Researcher: The target is bacterial L-ectoine synthase.

Target sequence: MIVVDKNDLLGTARDAAGPGWSSLRLLVKSDGMGFSMTETKVMPGTVLDLEYKHHIEACYCLSGSGRIVETDTGVEHVITPGVLYAPNAHDAHQVIVEGDVPFHLICVFSPALQGDEVHGPDGSYASS

Starting minibinder sequence: NRIRVRATRSAVELGQLEWRIERLEARGGSPEAEAELAELRRQRAEVLARAPNDKNIIVVEYDQ

A model of the two together, with the target as the first chain:
């Protein structure tokens, strides 16, 4: 039985962050679930361009709002609390934060992420 | 995998403030922690107010 209190993960290696985003790793590959799970926040003024070539993803909005743009087609999706989006074909997409509050998501990945793909806050802020 | 992040300076500041606020909210209860929370929340409101006019962009790529 796995029980995770997110407050025990803050400031640890599972608490990944970079410019305008954070990703708290709730479940990782070593947990043996067959999938991984994160709590992710993206700040107003941030755009993510994403393509996960070896994972499919599902993201559920807890608060805030965002716009998802499918890169290949330009099709857009408005994501608000209670809405899920899922790049189920390794779809290249953009995440664009709308409004003035964080875009707050629960994200699931299959197969699982290792949980060390992004180092702690200090390592991720270095620009070129 | 290909991940690119484009963030304004304000977005970077907001991320740092949100992280610190969340940590203190989880562990708060001392007068010192409550005073720090109040100041951080004030700073967050200030950054949000100027964010629409911030044109300074930071770009980071995570290439796998």
């Amino acid at each position: 039985m796995i029980v995770v209190d997110k407050n025990d993960l803050l400031g640890t290696a599972r608490d990944a962050a970079g410019p305008g985003w954070s990703s708290l790793r709730l479940l990782v590959k070593s947990d043996g679930m067959g999938f991984s799970m994160t709590e992710t926040k993206v700040m107003p003024g941030t755009v993510l361009d994403l393509e996960y070539k070896h994972h499919i993803e599902a993201c559920y909005c807890l608060s805030g709002s965002g716009r998802i743009v499918e890169t290949d087609t330009g099709v857009e999706h408005v994501i608000t609390p209670g809405v899920l989006y899922a790049p189920n074909a390794h779809d290249a997409h953009q995440v664009i934060v709308e409004g003035d509050v964080p875009f707050h998501l629960i994200c699931v990945f299959s197969p699982a992420l290792q949980g060390d793909e992004v180092h702690g806050p200090d390592g991720s802020y270095a620009s070129s | 995998n290909r991940i690119r992040v484009r963030a304004t300076r304000s977005a970077v500041e907001l991320g740092q403030l949100e992280w610190r606020i969340e940590r203190l909210e989880a562990r708060g209860g001392s007068p010192e922690a409550e005073a720090e929370l109040a100041e951080l929340r004030r700073q967050r409101a200030e950054v949000l107010a100027r964010a629409p006019n911030d044109k300074n962009i930071i770009v980071v790529e995570y290439d796998q």

Modeller: All structures and outcomes here are computed predictions, untested by experiment.

Researcher: The first design changes binder valine 12 to leucine and alanine 26 to asparagine. In the first helix, the originals touch target Pro19 and Asn7, respectively. What happens?

Modeller: The modelled interface deteriorates sharply. Both contacts persist, and Asn26 also reaches target Leu10, but binder Ala7 loses target Pro19, while binder Leu14 loses target Met43 and Pro44. Extra bulk may displace these neighbours, though neither mutation is isolated.

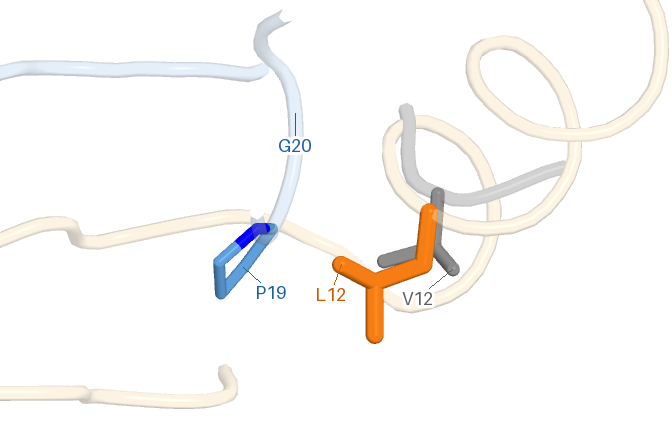
Binder valine 12 to leucine, with the old side chain gray, the new one orange, and target Pro19 and Gly20 blue. Throughout, dashed lines are the polar contacts of just the one model drawn; the discussion ignores those that don't recur across predictions.

Researcher: What about alanine 7 to methionine? This alanine, in the binder's first strand, rests against target Pro19.

Modeller: The predicted effect is negative. Met7 keeps that contact and adds target Thr46, but binder Val5 separates from target Trp21. A longer side chain probably disturbs how the strand sits.

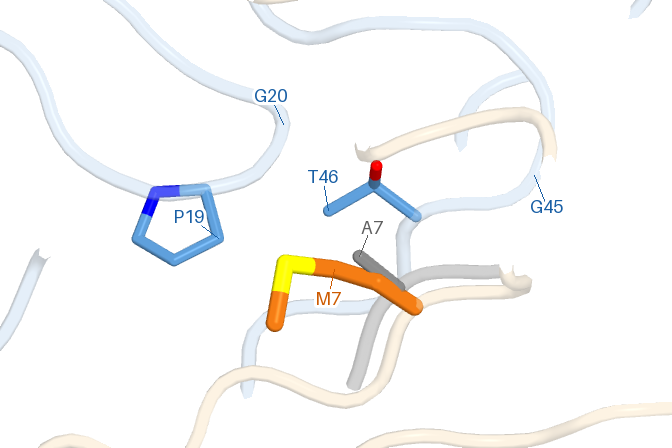
Binder alanine 7 to methionine, with target Pro19 and Thr46.

Researcher: Binder Ala11, in the first helix, lies against target Gly45. How does alanine 11 to glutamine fare?

Modeller: It is computed to be strongly unfavorable. Gln11 still touches Gly45, but binder Thr8 loses its backbone hydrogen bond to that glycine, and binder Ala7 and Leu14 lose target Pro19 and Met43. This suggests too little room for glutamine, and the starting design stays.

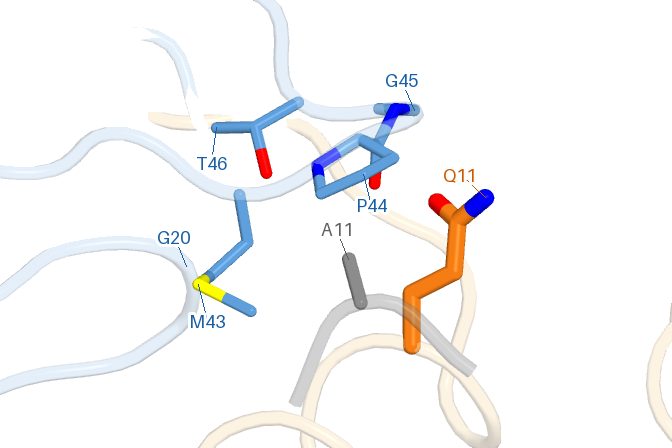
Binder alanine 11 to glutamine, with target Met43, Pro44 and Gly45.

Researcher: In the same helix, binder Trp19 hydrogen-bonds to target Asp15. What follows from tryptophan 19 to histidine?

Modeller: The modelled interface improves, making this the best design so far. His19 retains the hydrogen bond and also nestles against Asp15. The smaller, more polar ring may fit better beside a carboxylate.

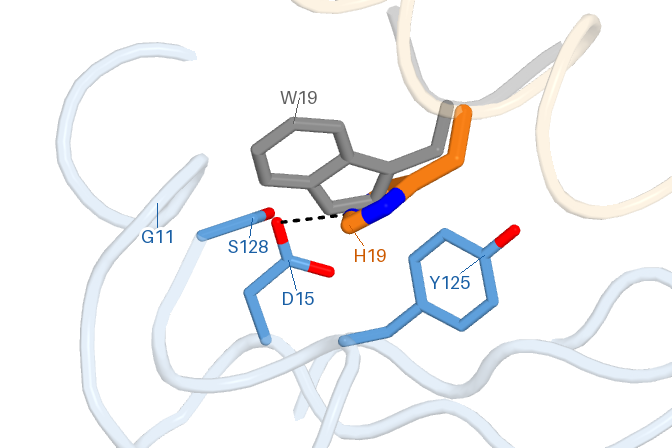
Binder tryptophan 19 to histidine, with target Gly11 and Asp15.

Researcher: From there, take histidine 19 to lysine and glutamine 43 to arginine. The histidine contacts target Asp15, while the glutamine, in the binder's second helix, has no stable target partner.

Modeller: This design is superior by the score, and both mutations carry forward. Lys19 forms a salt bridge with Asp15, whereas Arg43 still lacks a lasting contact. Pairing opposite charges is the likelier explanation, although the two contributions are not separated.

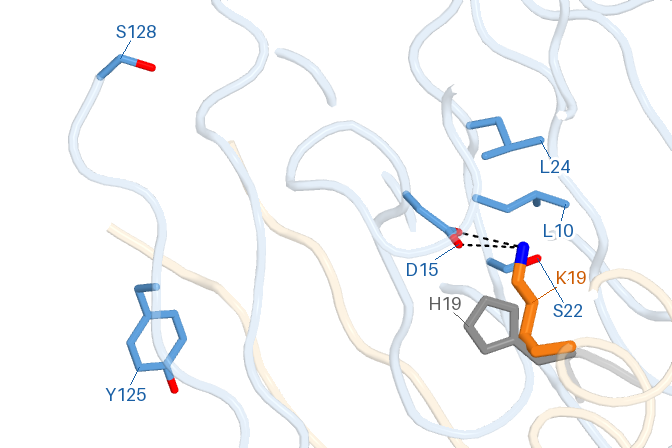
Binder histidine 19 to lysine, with target Asp15 and Ser22.

Researcher: Next are alanine 7 to proline in the binder's first strand and leucine 14 to threonine in its first helix. The originals touch target Pro19 and Met43, respectively.

Modeller: The predicted effect is strongly negative. The binder cannot be placed reliably, so there are no contacts to interpret. Proline could distort the strand, and threonine favors helices less than leucine does, so either might be responsible.

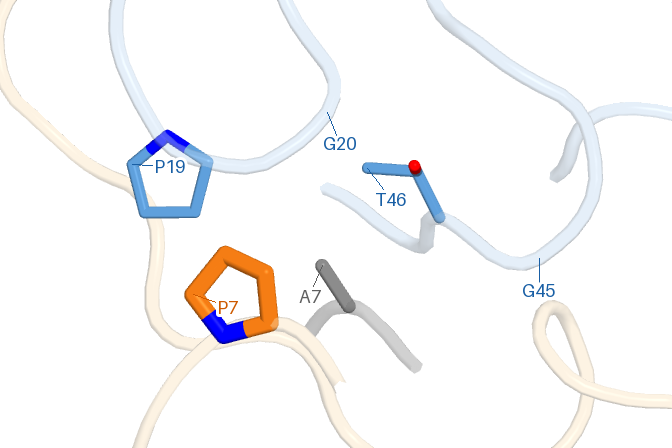
Binder alanine 7 to proline, overlaid on the earlier design's pose, with target Pro19 and Gly45.

Researcher: Consider isoleucine 3 to phenylalanine and leucine 48 to arginine. Binder Ile3, in the first strand, contacts target Leu50 and Tyr52; binder Leu48, in the second helix, contacts target Asp100.

Modeller: The pair is computed to be favorable and gives the new best design so far. Phe3 lies against target Trp21 and Leu50, and binder Tyr62 gains packing and a hydrogen bond with that tryptophan. Arg48 only grazes target Asp100, Val101 and Pro102. An aromatic cluster around Trp21 plausibly helps, but this comparison cannot divide the credit.

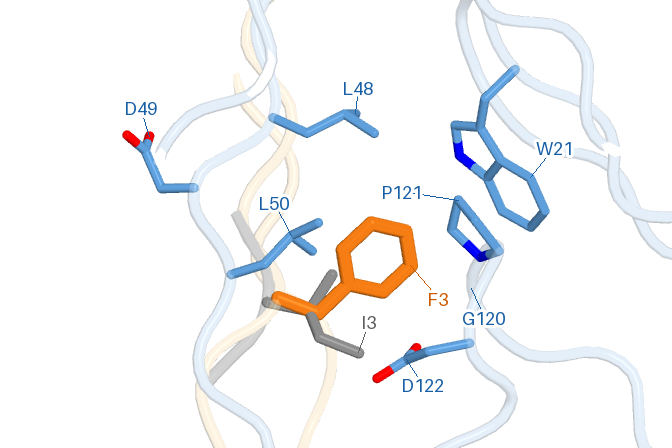
Binder isoleucine 3 to phenylalanine, with target Trp21 and Leu50.

Researcher: In the binder's first helix, what about glutamate 18 to aspartate with arginine 23 to glutamate? Glu18 has a salt bridge to target Lys41 and touches target Met43, while Arg23 skims target Leu10.

Modeller: The modelled interface is essentially unchanged, and neither mutation is kept. Asp18 preserves both interactions, suggesting that a shorter acid suffices. Glu23 brings negative charge near target Asp15 without an evident net cost.

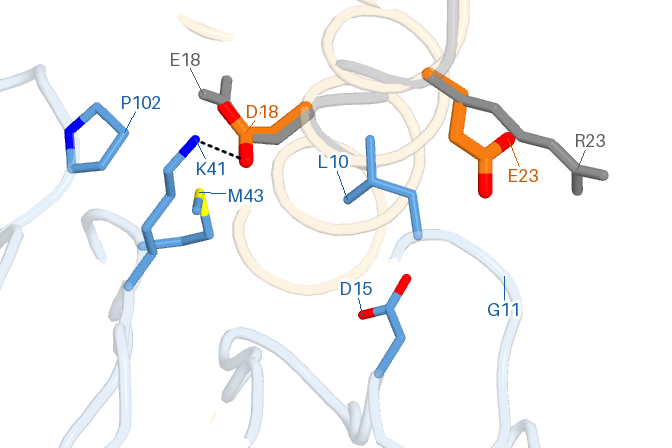
Binder glutamate 18 to aspartate and arginine 23 to glutamate, with target Asp15, Lys41 and Met43.

Researcher: Suppose binder phenylalanine 3 goes to valine and lysine 19 to leucine. The ring contacts target Trp21 and Leu50, and the lysine pairs with target Asp15.

Modeller: That design is inferior by the score. Val3 touches target Leu50 and Tyr52 but misses Trp21, and Leu19 only brushes the Asp15 region. Losing the aromatic contact, the salt bridge or both could explain the decline.

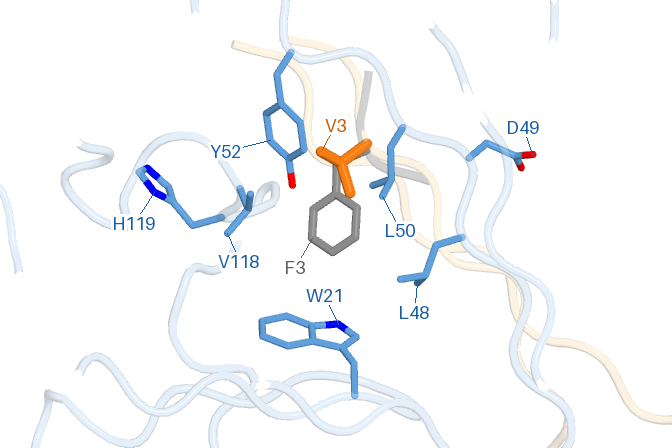
Binder phenylalanine 3 to valine, with target Trp21, Leu50 and Tyr52.

Researcher: And alanine 11 to asparagine with glycine 15 to valine? In the binder's first helix, Ala11 meets target Gly45, and Gly15 lightly contacts target Met43.

Modeller: The modelled interface deteriorates greatly. Asn11 hydrogen-bonds to target Thr46 and the Pro44 backbone, and Val15 reaches target Gly20, Trp21 and Met43. However, the binder shifts, and its Arg6 loses packing with target Val47 and the salt bridge to target Asp49. The larger residues seem to make their contacts at the strand's expense.

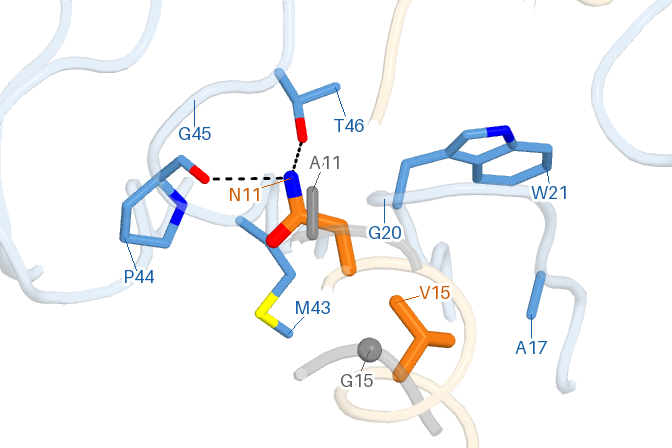
Binder alanine 11 to asparagine and glycine 15 to valine, with target Trp21, Met43, Pro44 and Thr46.

Researcher: The binder's first strand now takes arginine 4 to histidine and alanine 7 to isoleucine. Arg4 engages target Asp49 through packing, a salt bridge and a backbone hydrogen bond; Ala7 touches target Pro19.

Modeller: Together they are computed to be highly unfavorable. His4 keeps only the backbone bond. Ile7 adds target Gly20 and Thr46, but binder Val5 and Val12 lose target Trp21 and Pro19, respectively. Both lost charge pairing and crowding may contribute.

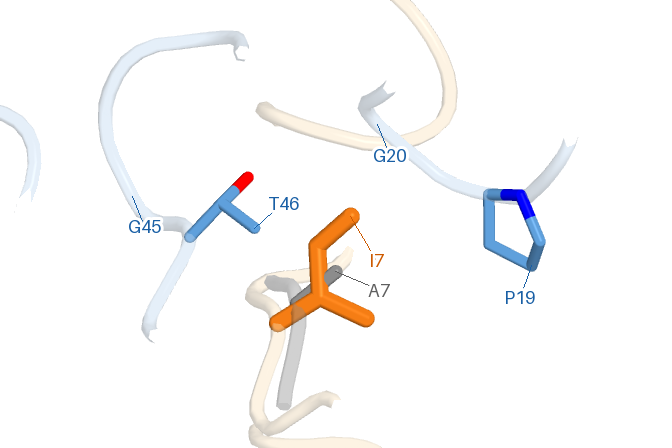
Binder alanine 7 to isoleucine, with target Pro19, Gly20 and Thr46.

Researcher: What of glutamate 18 to aspartate with lysine 19 to arginine? These binder helix residues form salt bridges with target Lys41 and Asp15, respectively.

Modeller: The predicted effect is about neutral, so the best design so far stands. Both bridges survive, and Arg19 also touches target Ala17. Charge appears to matter more here than exact side-chain length.

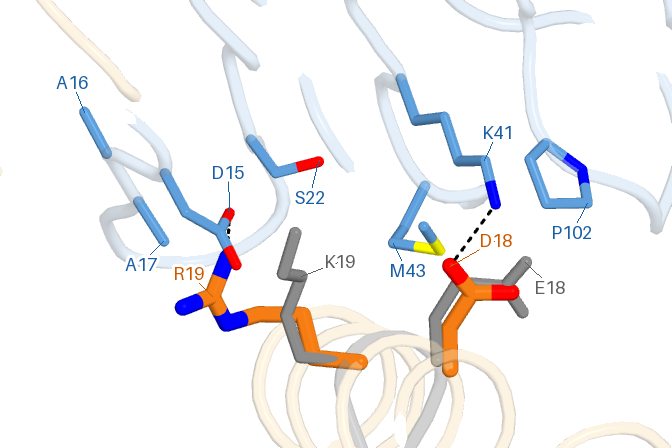
Binder lysine 19 to arginine and glutamate 18 to aspartate, with target Asp15, Ala17 and Lys41.

Researcher: Take asparagine 1 to methionine and phenylalanine 3 to tyrosine. At the binder's tip, Asn1 touches target Tyr52 and hydrogen-bonds to the target's Lys53 backbone. Phe3 contacts target Trp21 and Leu50.

Modeller: By the score, the result is inferior. Met1 touches target Tyr52 and Glu117 but lacks the hydrogen bond. Tyr3 retains Leu50, while both it and binder Tyr62 lose Trp21. The added hydroxyl may unsettle the aromatic cluster, though the loss at position 1 could also matter.

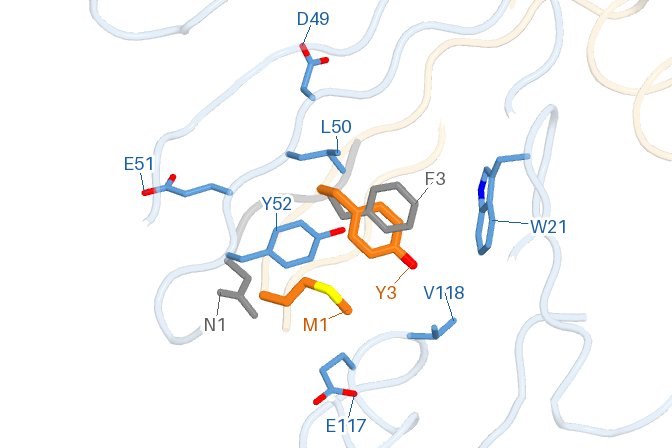
Binder phenylalanine 3 to tyrosine and asparagine 1 to methionine, with target Trp21, Leu50 and Tyr52.

Researcher: How about arginine 2 to glutamate with lysine 19 to leucine? Binder Arg2, in the first strand, lies against target Asp49 and shares a backbone hydrogen bond with target Glu51. Binder Lys19 pairs with target Asp15.

Modeller: The modelled interface deteriorates. Glu2 keeps the backbone bond but sits close to the acidic Asp49 and Glu51, and Leu19 cannot form a salt bridge. Repulsion and lost attraction are both plausible causes. Both designs containing Leu19 decline, although each carries another mutation.

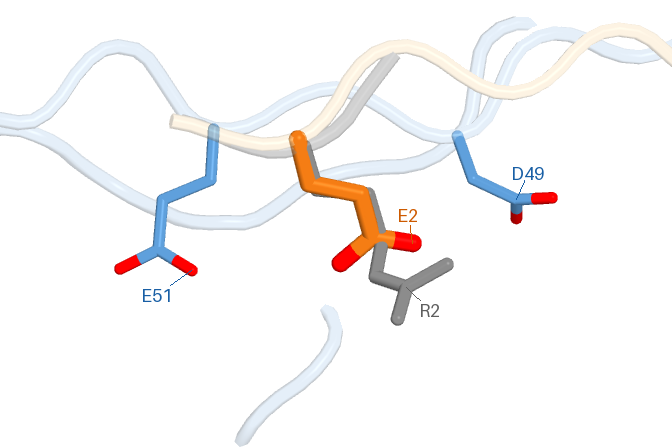
Binder arginine 2 to glutamate, with target Asp49 and Glu51.

Researcher: What comes of leucine 14 to proline and tyrosine 62 to phenylalanine? Binder Leu14 touches target Met43, and Tyr62, in the binder's second strand, contacts and hydrogen-bonds to target Trp21.

Modeller: This design is far inferior by the score, and its position on the target is uncertain. Proline lacks the backbone hydrogen needed within a helix and probably disrupts this one. Phenylalanine removes the hydrogen-bonding hydroxyl, but its own effect remains unknown.

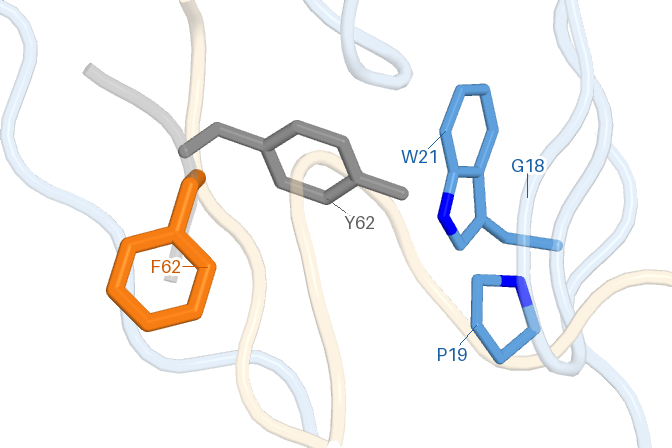
Binder tyrosine 62 to phenylalanine, overlaid on the earlier design's pose, with target Pro19 and Trp21.

Researcher: Now take alanine 11 to valine and glutamine 64 to valine. Binder Ala11 faces target Gly45, while Gln64, at the binder's end, makes no consistent target contact.

Modeller: The combination is computed to be unfavorable. Val11 touches target Pro44 instead, and Val64 reaches target Tyr125. Binder Arg6 loses its packing with target Val47 and its bridge to target Asp49, and binder Ala7 loses target Pro19. This again suggests that bulk at position 11 disturbs the strand.

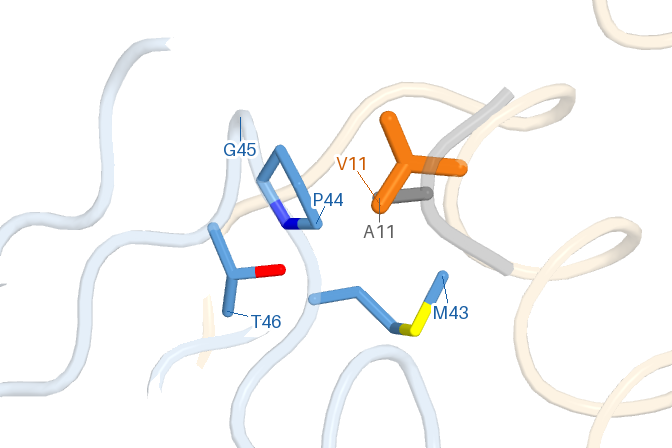
Binder alanine 11 to valine, with target Pro44 and Gly45.

Researcher: Arg48, in the binder's second helix, has only glancing contact with target Asp100, Val101 and Pro102. What does arginine 48 to alanine do?

Modeller: It is roughly equivalent by the score, and arginine stays. Ala48 just brushes Asp100, while binder Leu14 and Ala51 gain contact with target Pro44. The arginine seems dispensable, which points toward Phe3 as the source of their earlier joint gain.

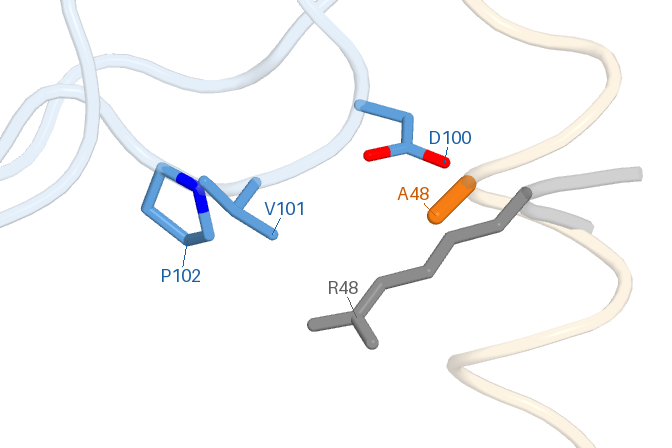
Binder arginine 48 to alanine, with target Asp100, Val101 and Pro102.

Researcher: What about asparagine 1 to glutamine with alanine 7 to asparagine? Binder Asn1 engages target Tyr52 and the Lys53 backbone, and binder Ala7 rests on target Pro19.

Modeller: The predicted effect is large and negative. Gln1 preserves both interactions. Asn7 hydrogen-bonds to target Thr46 and the Pro19 backbone, yet binder Thr8 and Val12 lose their packing against target Gly45 and Pro19. Crowding at position 7 is the likelier cause, despite the added bonds.

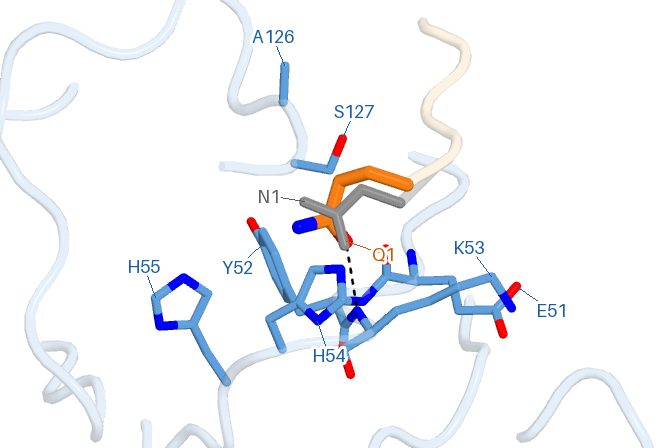
Binder asparagine 1 to glutamine, with target Tyr52 and Lys53.

Researcher: Which design is best overall?

Modeller: The one combining isoleucine 3 to phenylalanine, tryptophan 19 to lysine, glutamine 43 to arginine and leucine 48 to arginine. It is far superior to the start by the score, and its interface is predicted with confidence.

Final sequence: NRFRVRATRSAVELGQLEKRIERLEARGGSPEAEAELAELRRRRAEVRARAPNDKNIIVVEYDQ

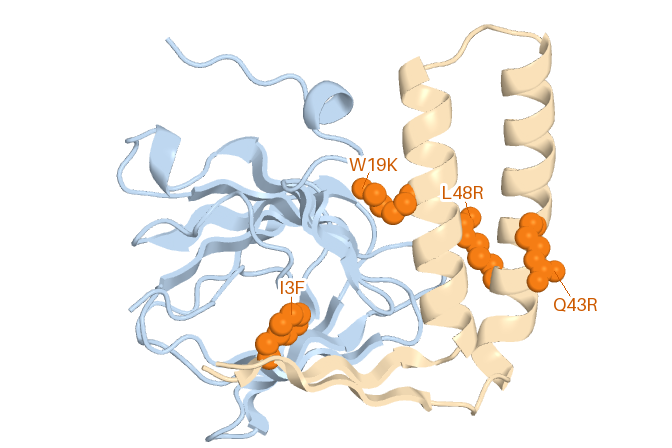
The whole final complex, with the target pale blue, the binder pale orange and side chains that differ from the start as orange spheres.

Researcher: What does this target want from a binder?

Modeller: The predictions favor a strand whose positions 2, 4, 6 and 8 pair through the backbone with target Glu51, Asp49, Val47 and Gly45, with arginines beside Asp49 and an amide side chain at position 1. They favor binder Phe3, Val5 and Tyr62 around target Trp21, and nonpolar binder Ala7, Val12, Ile58 and Val60 around target Pro19. On the binder's helix, they favor a positive residue at 19 for target Asp15 and accept either acid at 18 for target Lys41.

They also favor keeping alanine at binder positions 7 and 11, since every design enlarging either fares worse, even when it adds hydrogen bonds. Less certainly, because the mutations come in pairs, they argue against proline in the contacting strand or helix, an acid at position 2, valine or tyrosine at 3, bulk at 15, and giving up the salt bridges at 4 and 19.